# Exploring a minibinder for an anti-sigma factor antagonist

The target, an anti-sigma factor antagonist from Actinomycetota: MAEAMGSDWRPGMSNSEKAPFAISAERRDGVARIHAHGELDLETVPLLERALEAVDQLELTRVVLDFRDLRFVDSTGVHAILRAHTRATENGSVLVVVNSSENVRKVFELTRTDYLFQITSDDPIEAQSDRGPDWVPIAIPETTDG

The starting 67-residue minibinder: NKIFRRYDKEPFLEMLEKFEGLNEKEIKDEFREKLDQIEELSEEEKKRIRKAFNNMIKDAFEFRKEQ

Computed backbone of the complex, before any changes:
Amino acid sequence: MAEAMGSDWRPGMSNSEKAPFAISAERRDGVARIHAHGELDLETVPLLERALEAVDQLELTRVVLDFRDLRFVDSTGVHAILRAHTRATENGSVLVVVNSSENVRKVFELTRTDYLFQITSDDPIEAQSDRGPDWVPIAIPETTDG
Amino acid sequence: NKIFRRYDKEPFLEMLEKFEGLNEKEIKDEFREKLDQIEELSEEEKKRIRKAFNNMIKDAFEFRKEQ
């Protein structure tokens, strides 16, 4: 019987681990959730910041940064998250970071930024998914016409 | 980009306040020592993180000095 745990790779499950940095955003009611995959560093932070700008325009009350699929973050990535916290505060909203990676969590702790925003290992929105209308994608303009 | 760079430094100054009483060298040394203990990170990953942190701390101290 195949194990359902996602802590390690499993046979036949390899393509998402090899994917380059990817980001997507979605909304439900007053909440935005931004998913980031891969590595967050100087080269990829601009993509996160474009997603945050798109979310900012919607005037939502809560922003969830879902970093459970991040494999790496450096101090440049942490800085971008601090900026996101500042934007959320200025917009009267709350920022939550969802993370299950030990190495990523420790980087937040080493930079002494974990106190500035909420970091959790569980997505608090999923605790209410039994009420669930579907999430609606948020367009992140960036490529051709912007 | 100059606008983003000015806004970018304000969170760094807030971060520096959490290293109360430590100078630039002490902050970098403490970060490196604790970073080296994280077993989940490869040596290459540790090098990338340390370089980015050292640059951020250097910039923050230079910015604060100009205030």
């Amino acid at each position: 019987m195949a194990e359902a745990m996602g802590s390690d790779w499993r046979p036949g499950m390899s393509n998402s681990e090899k994917a380059p940095f990817a980001i997507s955003a979605e909304r439900r009611d007053g909440v935005a959730r931004i998913h980031a995959h891969g590595e967050l560093d100087l080269e990829t932070v601009p993509l996160l910041e474009r997603a945050l700008e798109a979310v900012d325009q919607l005037e939502l009350t809560r922003v969830v940064l879902d970093f459970r699929d991040l494999r790496f973050v450096d101090s440049t990535g942490v800085h971008a998250i601090l900026r996101a916290h500042t934007r959320a505060t200025e917009n009267g909203s709350v920022l939550v970071v969802v993370n299950s990676s030990e190495n990523v969590r420790k980087v937040f702790e080493l930079t002494r930024t974990d106190y500035l925003f909420q970091i959790t290992s569980d997505d608090p929105i999923e605790a209410q998914s039994d009420r669930g209308p579907d999430w609606v994608p948020i367009a992140i303009p960036e490529t051709t016409d912007g | 980009n100059k606008i983003f760079r000015r806004y970018d430094k304000e969170p760094f100054l807030e971060m520096l306040e959490k290293f109360e009483g430590l100078n630039e060298k002490e902050i970098k040394d403490e970060f490196r020592e604790k970073l080296d203990q994280i077993e989940e990170l490869s040596e290459e990953e540790k090098k990338r993180i340390r370089k980015a942190f050292n640059n951020m701390i250097k910039d923050a101290f230079e910015f604060r000095k100009e205030q």

The binder's first helix lies along target His79 and Arg112, its second meets Leu110, and its third crosses Phe72, Asp74 and Ser75. The loop between the second and third helices reaches target Glu102, Asn103 and Lys106. Nothing here was made or tested: structures and outcomes alike are computed.

Each variant is built from, and compared with, the current lead, initially the starting design. Mutated residues always belong to the binder.

## 1. Positions 8, 31 and 40

What follows from Asp8 to Glu and Glu40 to Tyr in loops, with Phe31 to Thr in helix 2?

Result: The variant ranks worse, and its placement is uncertain. In the lead, Asp8 pairs with target Arg83, Glu40 pairs with Lys106, and Phe31 covers Leu110. Small, polar threonine may cover that leucine poorly.

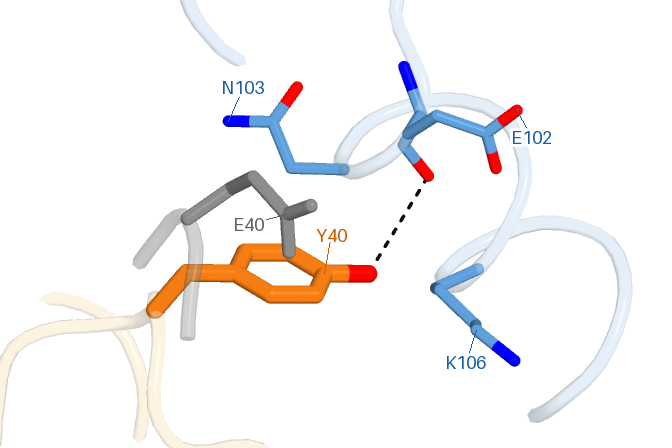
Glu40 to Tyr near target Glu102, Asn103 and Lys106, with the old side chain gray, the new orange and the target blue. Here and below, any dashes link polar atoms that lie close in one sampled model; the text counts only contacts that most of the models share.

## 2. Positions 34, 48 and 49

How does Lys34 to Arg in helix 2 fare alongside Arg48 to Met and Ile49 to Lys in helix 3?

Result: It comes out far behind in the prediction, without a reliable pose. Methionine cannot reproduce Arg48's salt bridges to target Glu39 and Asp41, and lysine puts charge where Ile49 meets Phe72. Either could be costly.

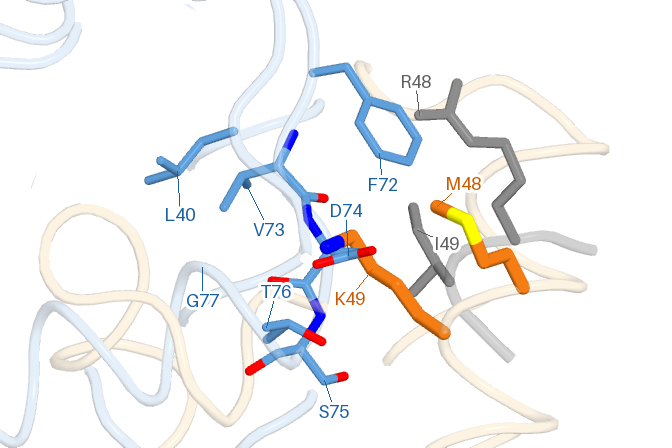
Ile49 to Lys and Arg48 to Met, overlaid on the earlier pose near target Phe72 and Asp74.

## 3. Positions 14, 40, 41 and 55

What about loop mutations Glu40 to Leu and Leu41 to His, with helical Glu14 to Asp and Asn55 to Arg?

Result: The variant ranks far better and becomes the current lead. Leu40 gives up the salt bridge to target Lys106 but rests against Glu102 and Asn103, probably relieving repulsion from Glu102. His41 adds a hydrogen bond to Asn103's backbone. Asp14 only grazes the target and Arg55 has no stable contact, though either could contribute.

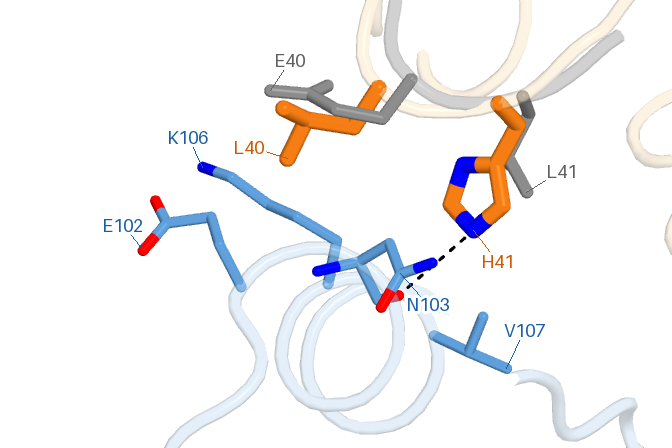
Glu40 to Leu and Leu41 to His beside target Glu102, Asn103, Lys106 and Val107.

## 4. Positions 22, 53 and 56

What happens with Leu22 to Lys in a loop, plus Phe53 to Tyr and Met56 to Leu in helix 3?

Result: Binding is predicted to weaken greatly, and no dependable pose emerges. The lead's Phe53 and Met56 both lie against target Ser75, where an added hydroxyl or a branched chain may not fit.

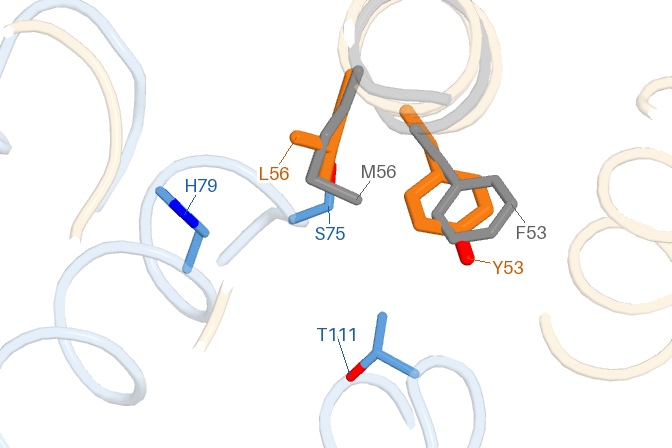
Phe53 to Tyr and Met56 to Leu, overlaid on the earlier pose near target Ser75, His79 and Thr111.

## 5. Positions 12, 22, 40 and 48

How do helical Phe12 to Tyr and Arg48 to Lys combine with loop mutations Leu22 to Lys and Leu40 to Met?

Result: This variant ranks worse. Tyr12 still meets target His79, Met40 still meets Glu102 and Asn103, and Lys48 keeps the salt bridges. Binder Phe53 loses a backbone hydrogen bond to Ser75, but the contacts offer no clear explanation.

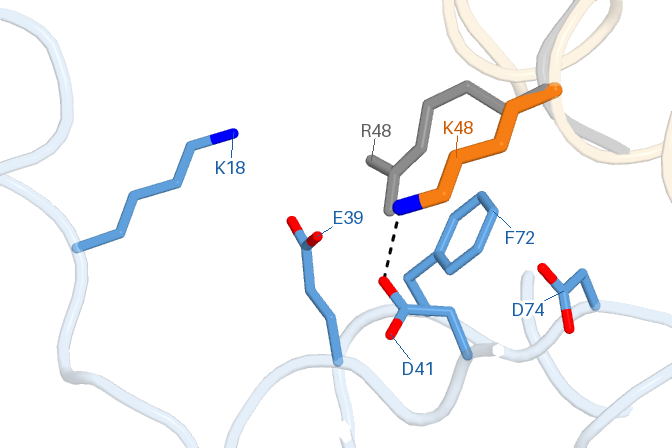
Arg48 to Lys near target Glu39, Asp41 and Phe72.

## 6. Positions 10, 49 and 53

Where does Glu10 to Met in a loop leave the design, together with Ile49 to Leu and Phe53 to Val in helix 3?

Result: It falls far behind in the prediction and cannot be placed confidently. Valine is much smaller than phenylalanine and may leave a gap against target Ser75 and Thr111.

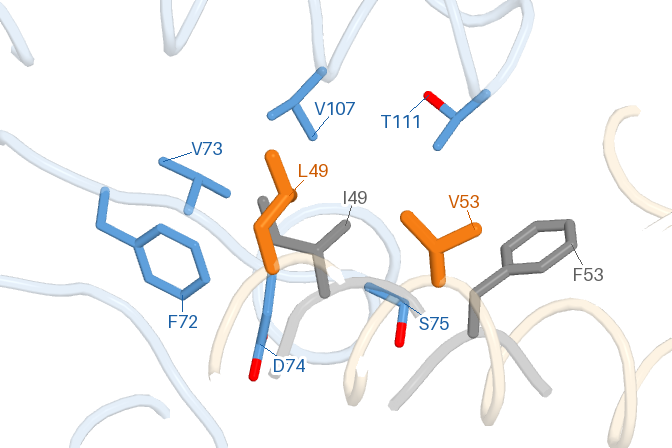
Ile49 to Leu and Phe53 to Val near target Phe72, Ser75, Val107 and Thr111.

## 7. Positions 18, 41, 45 and 48

What comes of Lys18 to His in helix 1, His41 to Phe in a loop, and Glu45 to Ser and Arg48 to Lys in helix 3?

Result: The variant ranks far worse. Phe41 reaches target Val107, but its ring cannot hydrogen-bond to Asn103. The binder shifts, and its Ala52 and Phe53 lose backbone hydrogen bonds to Ser75. Lys48 retains the salt bridges, which apparently are not enough.

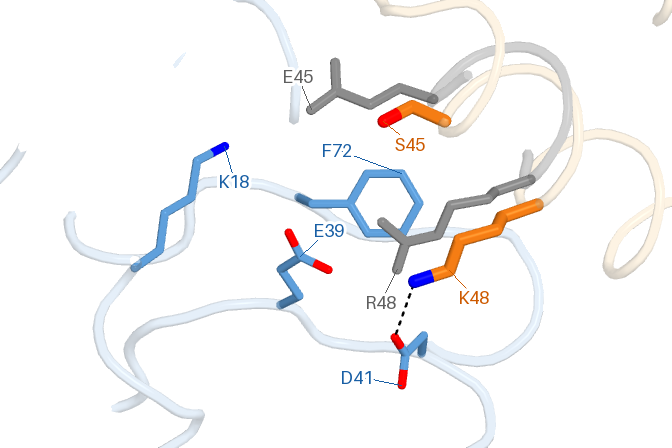
Arg48 to Lys and Glu45 to Ser near target Glu39, Asp41 and Phe72.

## 8. Positions 14, 18 and 53

What if helix 1 takes Asp14 to Arg and Lys18 to Arg, while helix 3 takes Phe53 to Ile?

Result: Predicted binding weakens sharply, with the pose unresolved. The arginines could crowd or repel target Arg112, which Lys18 touches in the lead, and isoleucine removes the ring lying against Ser75 and Thr111.

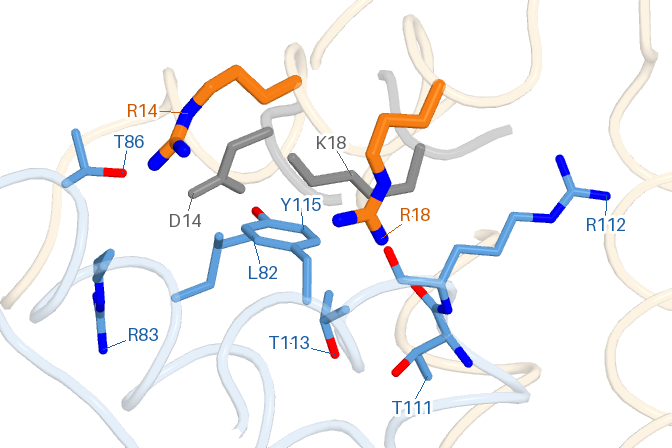
Lys18 to Arg and Asp14 to Arg, overlaid on the earlier pose near target Leu82, Arg83 and Arg112.

## 9. Positions 4, 49 and 65

How does Phe4 to Arg near the N-terminus fare with Ile49 to Leu and Lys65 to Arg in helix 3?

Result: The variant ranks better and takes over as the current lead. Ile49 touched target Phe72; Leu49 also reaches Asp74 and Val107. Neither arginine makes a lasting contact, so fuller packing is a plausible cause. Variant 6 also carried Leu49, suggesting its other mutations were the problem.

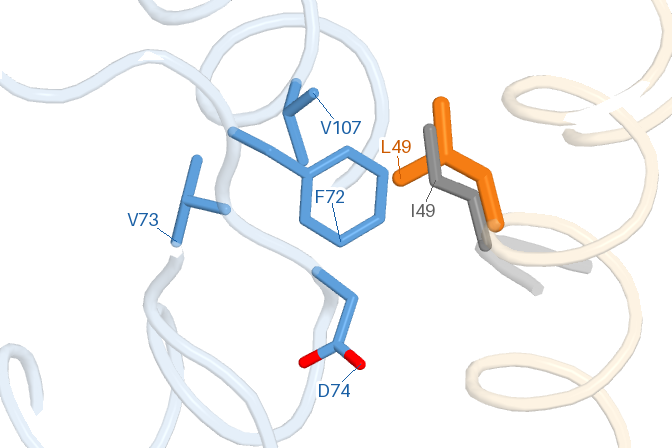
Ile49 to Leu among target Phe72, Val73, Asp74 and Val107.

## 10. Positions 4, 12 and 14

What is the effect of Arg4 to Gln, with Phe12 to Arg and Asp14 to Gly in helix 1?

Result: The ranking is essentially unchanged, and the current lead stays. Arg12 keeps contact with target His79 and adds a hydrogen bond, while Gly14 loses Asp14's contact with Leu82. Gains and losses may cancel.

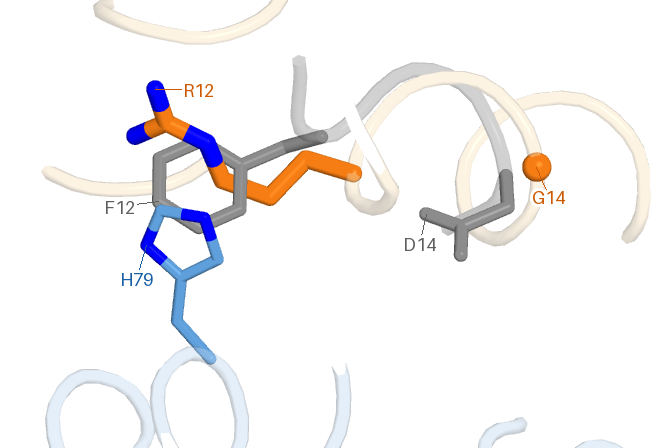
Phe12 to Arg and Asp14 to Gly near target His79, with the old binder overlaid on the new pose.

## 11. Positions 4, 14, 49 and 55

What happens when Arg4 to Phe, Asp14 to Glu, Leu49 to Ile and Arg55 to Asn restore starting residues?

Result: The design ranks far worse. Ile49 no longer reaches target Val107, the pose shifts, and helix 1 loses contacts with His79, Leu82 and Thr111. Since Leu40 and His41 remain, they may not account for all of variant 3's gain.

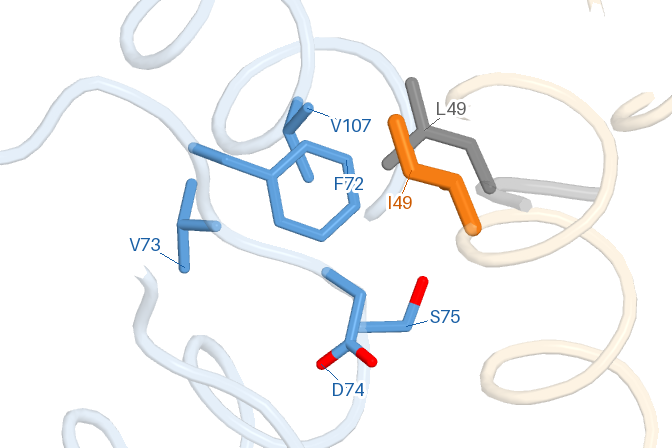
Leu49 to Ile near target Phe72, Asp74 and Val107.

## 12. Positions 19, 48 and 56

How about Phe19 to Trp in helix 1, with Arg48 to Thr and Met56 to Ser in helix 3?

Result: These are predicted to weaken binding greatly. Trp19 preserves contact with target Thr111 and Arg112, so helix 3 is the likelier cause. Thr48 loses the salt bridges, and Ser56 trades packing across Ser75, Thr76 and His79 for a hydrogen bond to Ser75.

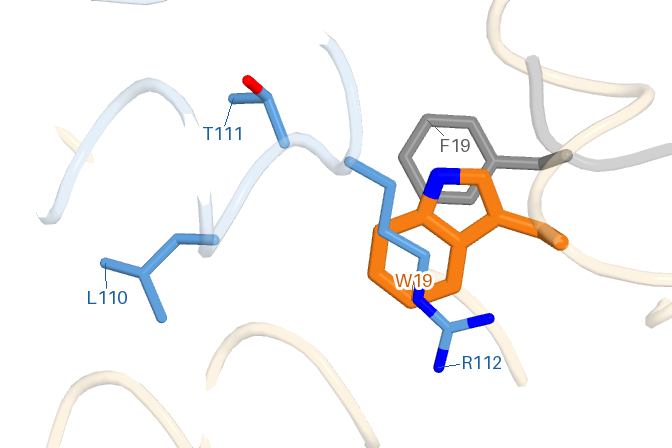
Phe19 to Trp beside target Leu110, Thr111 and Arg112.

## 13. Positions 10, 22, 34 and 49

What follows from loop mutations Glu10 to Gln and Leu22 to His, plus helical Lys34 to Gln and Leu49 to Val?

Result: The variant comes out far behind in the prediction, its position in doubt. Valine may be too short to span target Phe72 and Val107, and Lys34's contact with Leu110 could also suffer.

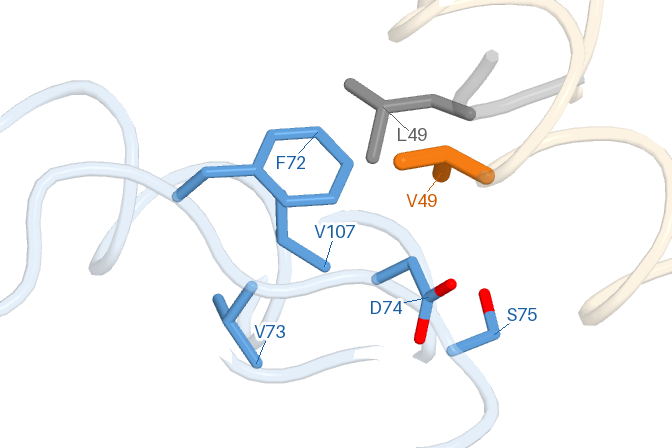
Leu49 to Val near target Phe72, Asp74 and Val107.

## 14. Positions 19, 31 and 49

How do Phe19 to Tyr, Phe31 to Arg and Leu49 to Phe, one in each helix, perform?

Result: They rank far worse and yield no trustworthy pose. Arg31 would put charge against nonpolar target Leu110, and Phe49 may overfill the space beside Phe72.

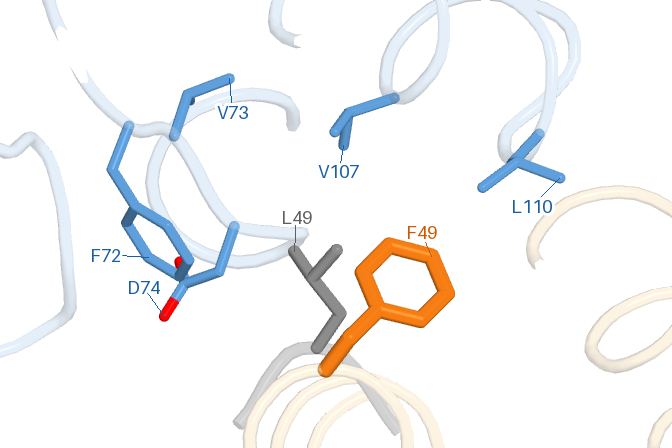
Leu49 to Phe, overlaid on the earlier pose near target Phe72, Val107 and Leu110.

## 15. Positions 12, 18 and 19

What do Phe12 to Tyr, Lys18 to Leu and Phe19 to Trp, all in helix 1, bring?

Result: The variant is predicted to strengthen binding and becomes the current lead. Leu18 loses lysine's hydrogen bond to target Tyr115 but nestles against Arg112, Thr113 and Leu116, removing positive charge near Arg112. Tyr12 and Trp19 keep their predecessors' partners, and binder Lys9 gains a salt bridge to Glu90. No mutation can be credited alone.

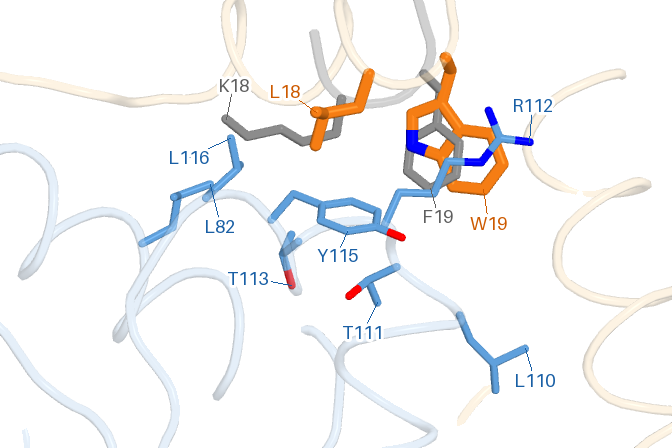
Lys18 to Leu and Phe19 to Trp near target Thr111, Arg112, Thr113 and Leu116.

## 16. Positions 1, 11 and 40

What about Asn1 to Gln, Pro11 to Arg and Leu40 to Ala, all outside the helices?

Result: The prediction comes out about level, so the current lead stands. Arg11 pairs with target Glu49 but sits near the like-charged Arg83, and binder Lys9 loses its bridge to Glu90. Ala40 still touches Glu102 and Asn103, suggesting bulk is dispensable there.

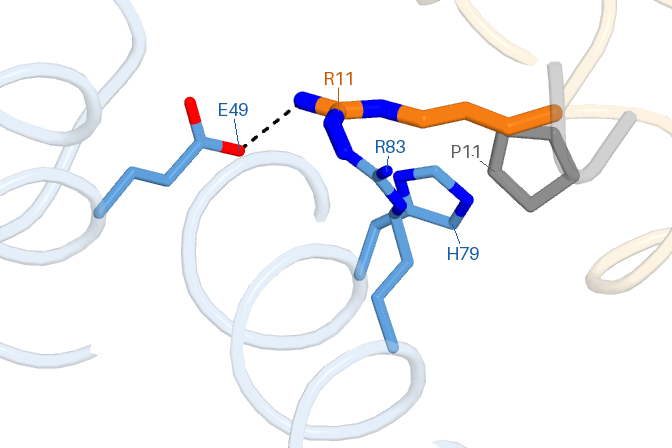
Pro11 to Arg near target Glu49, His79 and Arg83, with the old binder overlaid on the new pose.

## What this target wants

Variant 15 is the best overall, combining the mutations of variants 3, 9 and 15. It ranks far better than the start, with a confidently predicted interface.

Its sequence: NKIRRRYDKEPYLDMLELWEGLNEKEIKDEFREKLDQIELHSEEEKKRLRKAFNRMIKDAFEFRREQ

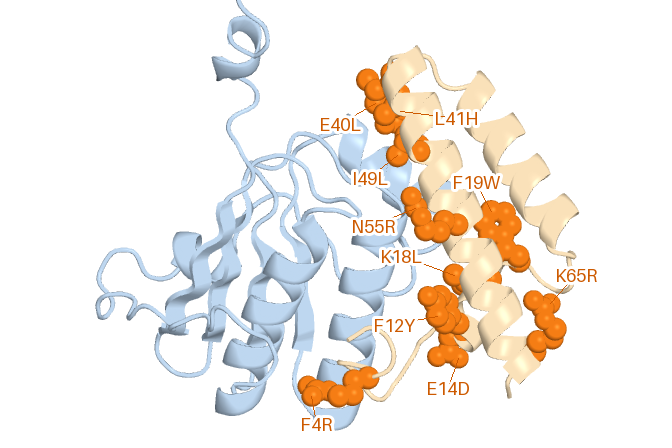
The final complex, with the target pale blue, the binder pale orange and side chains differing from the start as orange spheres.

Because mutations came in groups, preferences at single positions are inferences. On helix 3, the predictions favor Arg48 against target Glu39 and Asp41, Leu49 between Phe72 and Val107, and Phe53 and Met56 over Ser75. In the preceding loop, they favor a modest, uncharged residue at 40 beside target Glu102, and His41 hydrogen-bonding to Asn103.

Elsewhere they favor Phe31 covering target Leu110, nonpolar Leu18 and an aromatic residue at 19 beside Arg112, and a sizeable side chain at 12 against His79.

They argue against polar residues at 31, charged, smaller or aromatic residues at 49, and replacing Arg48, Phe53 or Met56: every variant containing such a mutation ranks worse.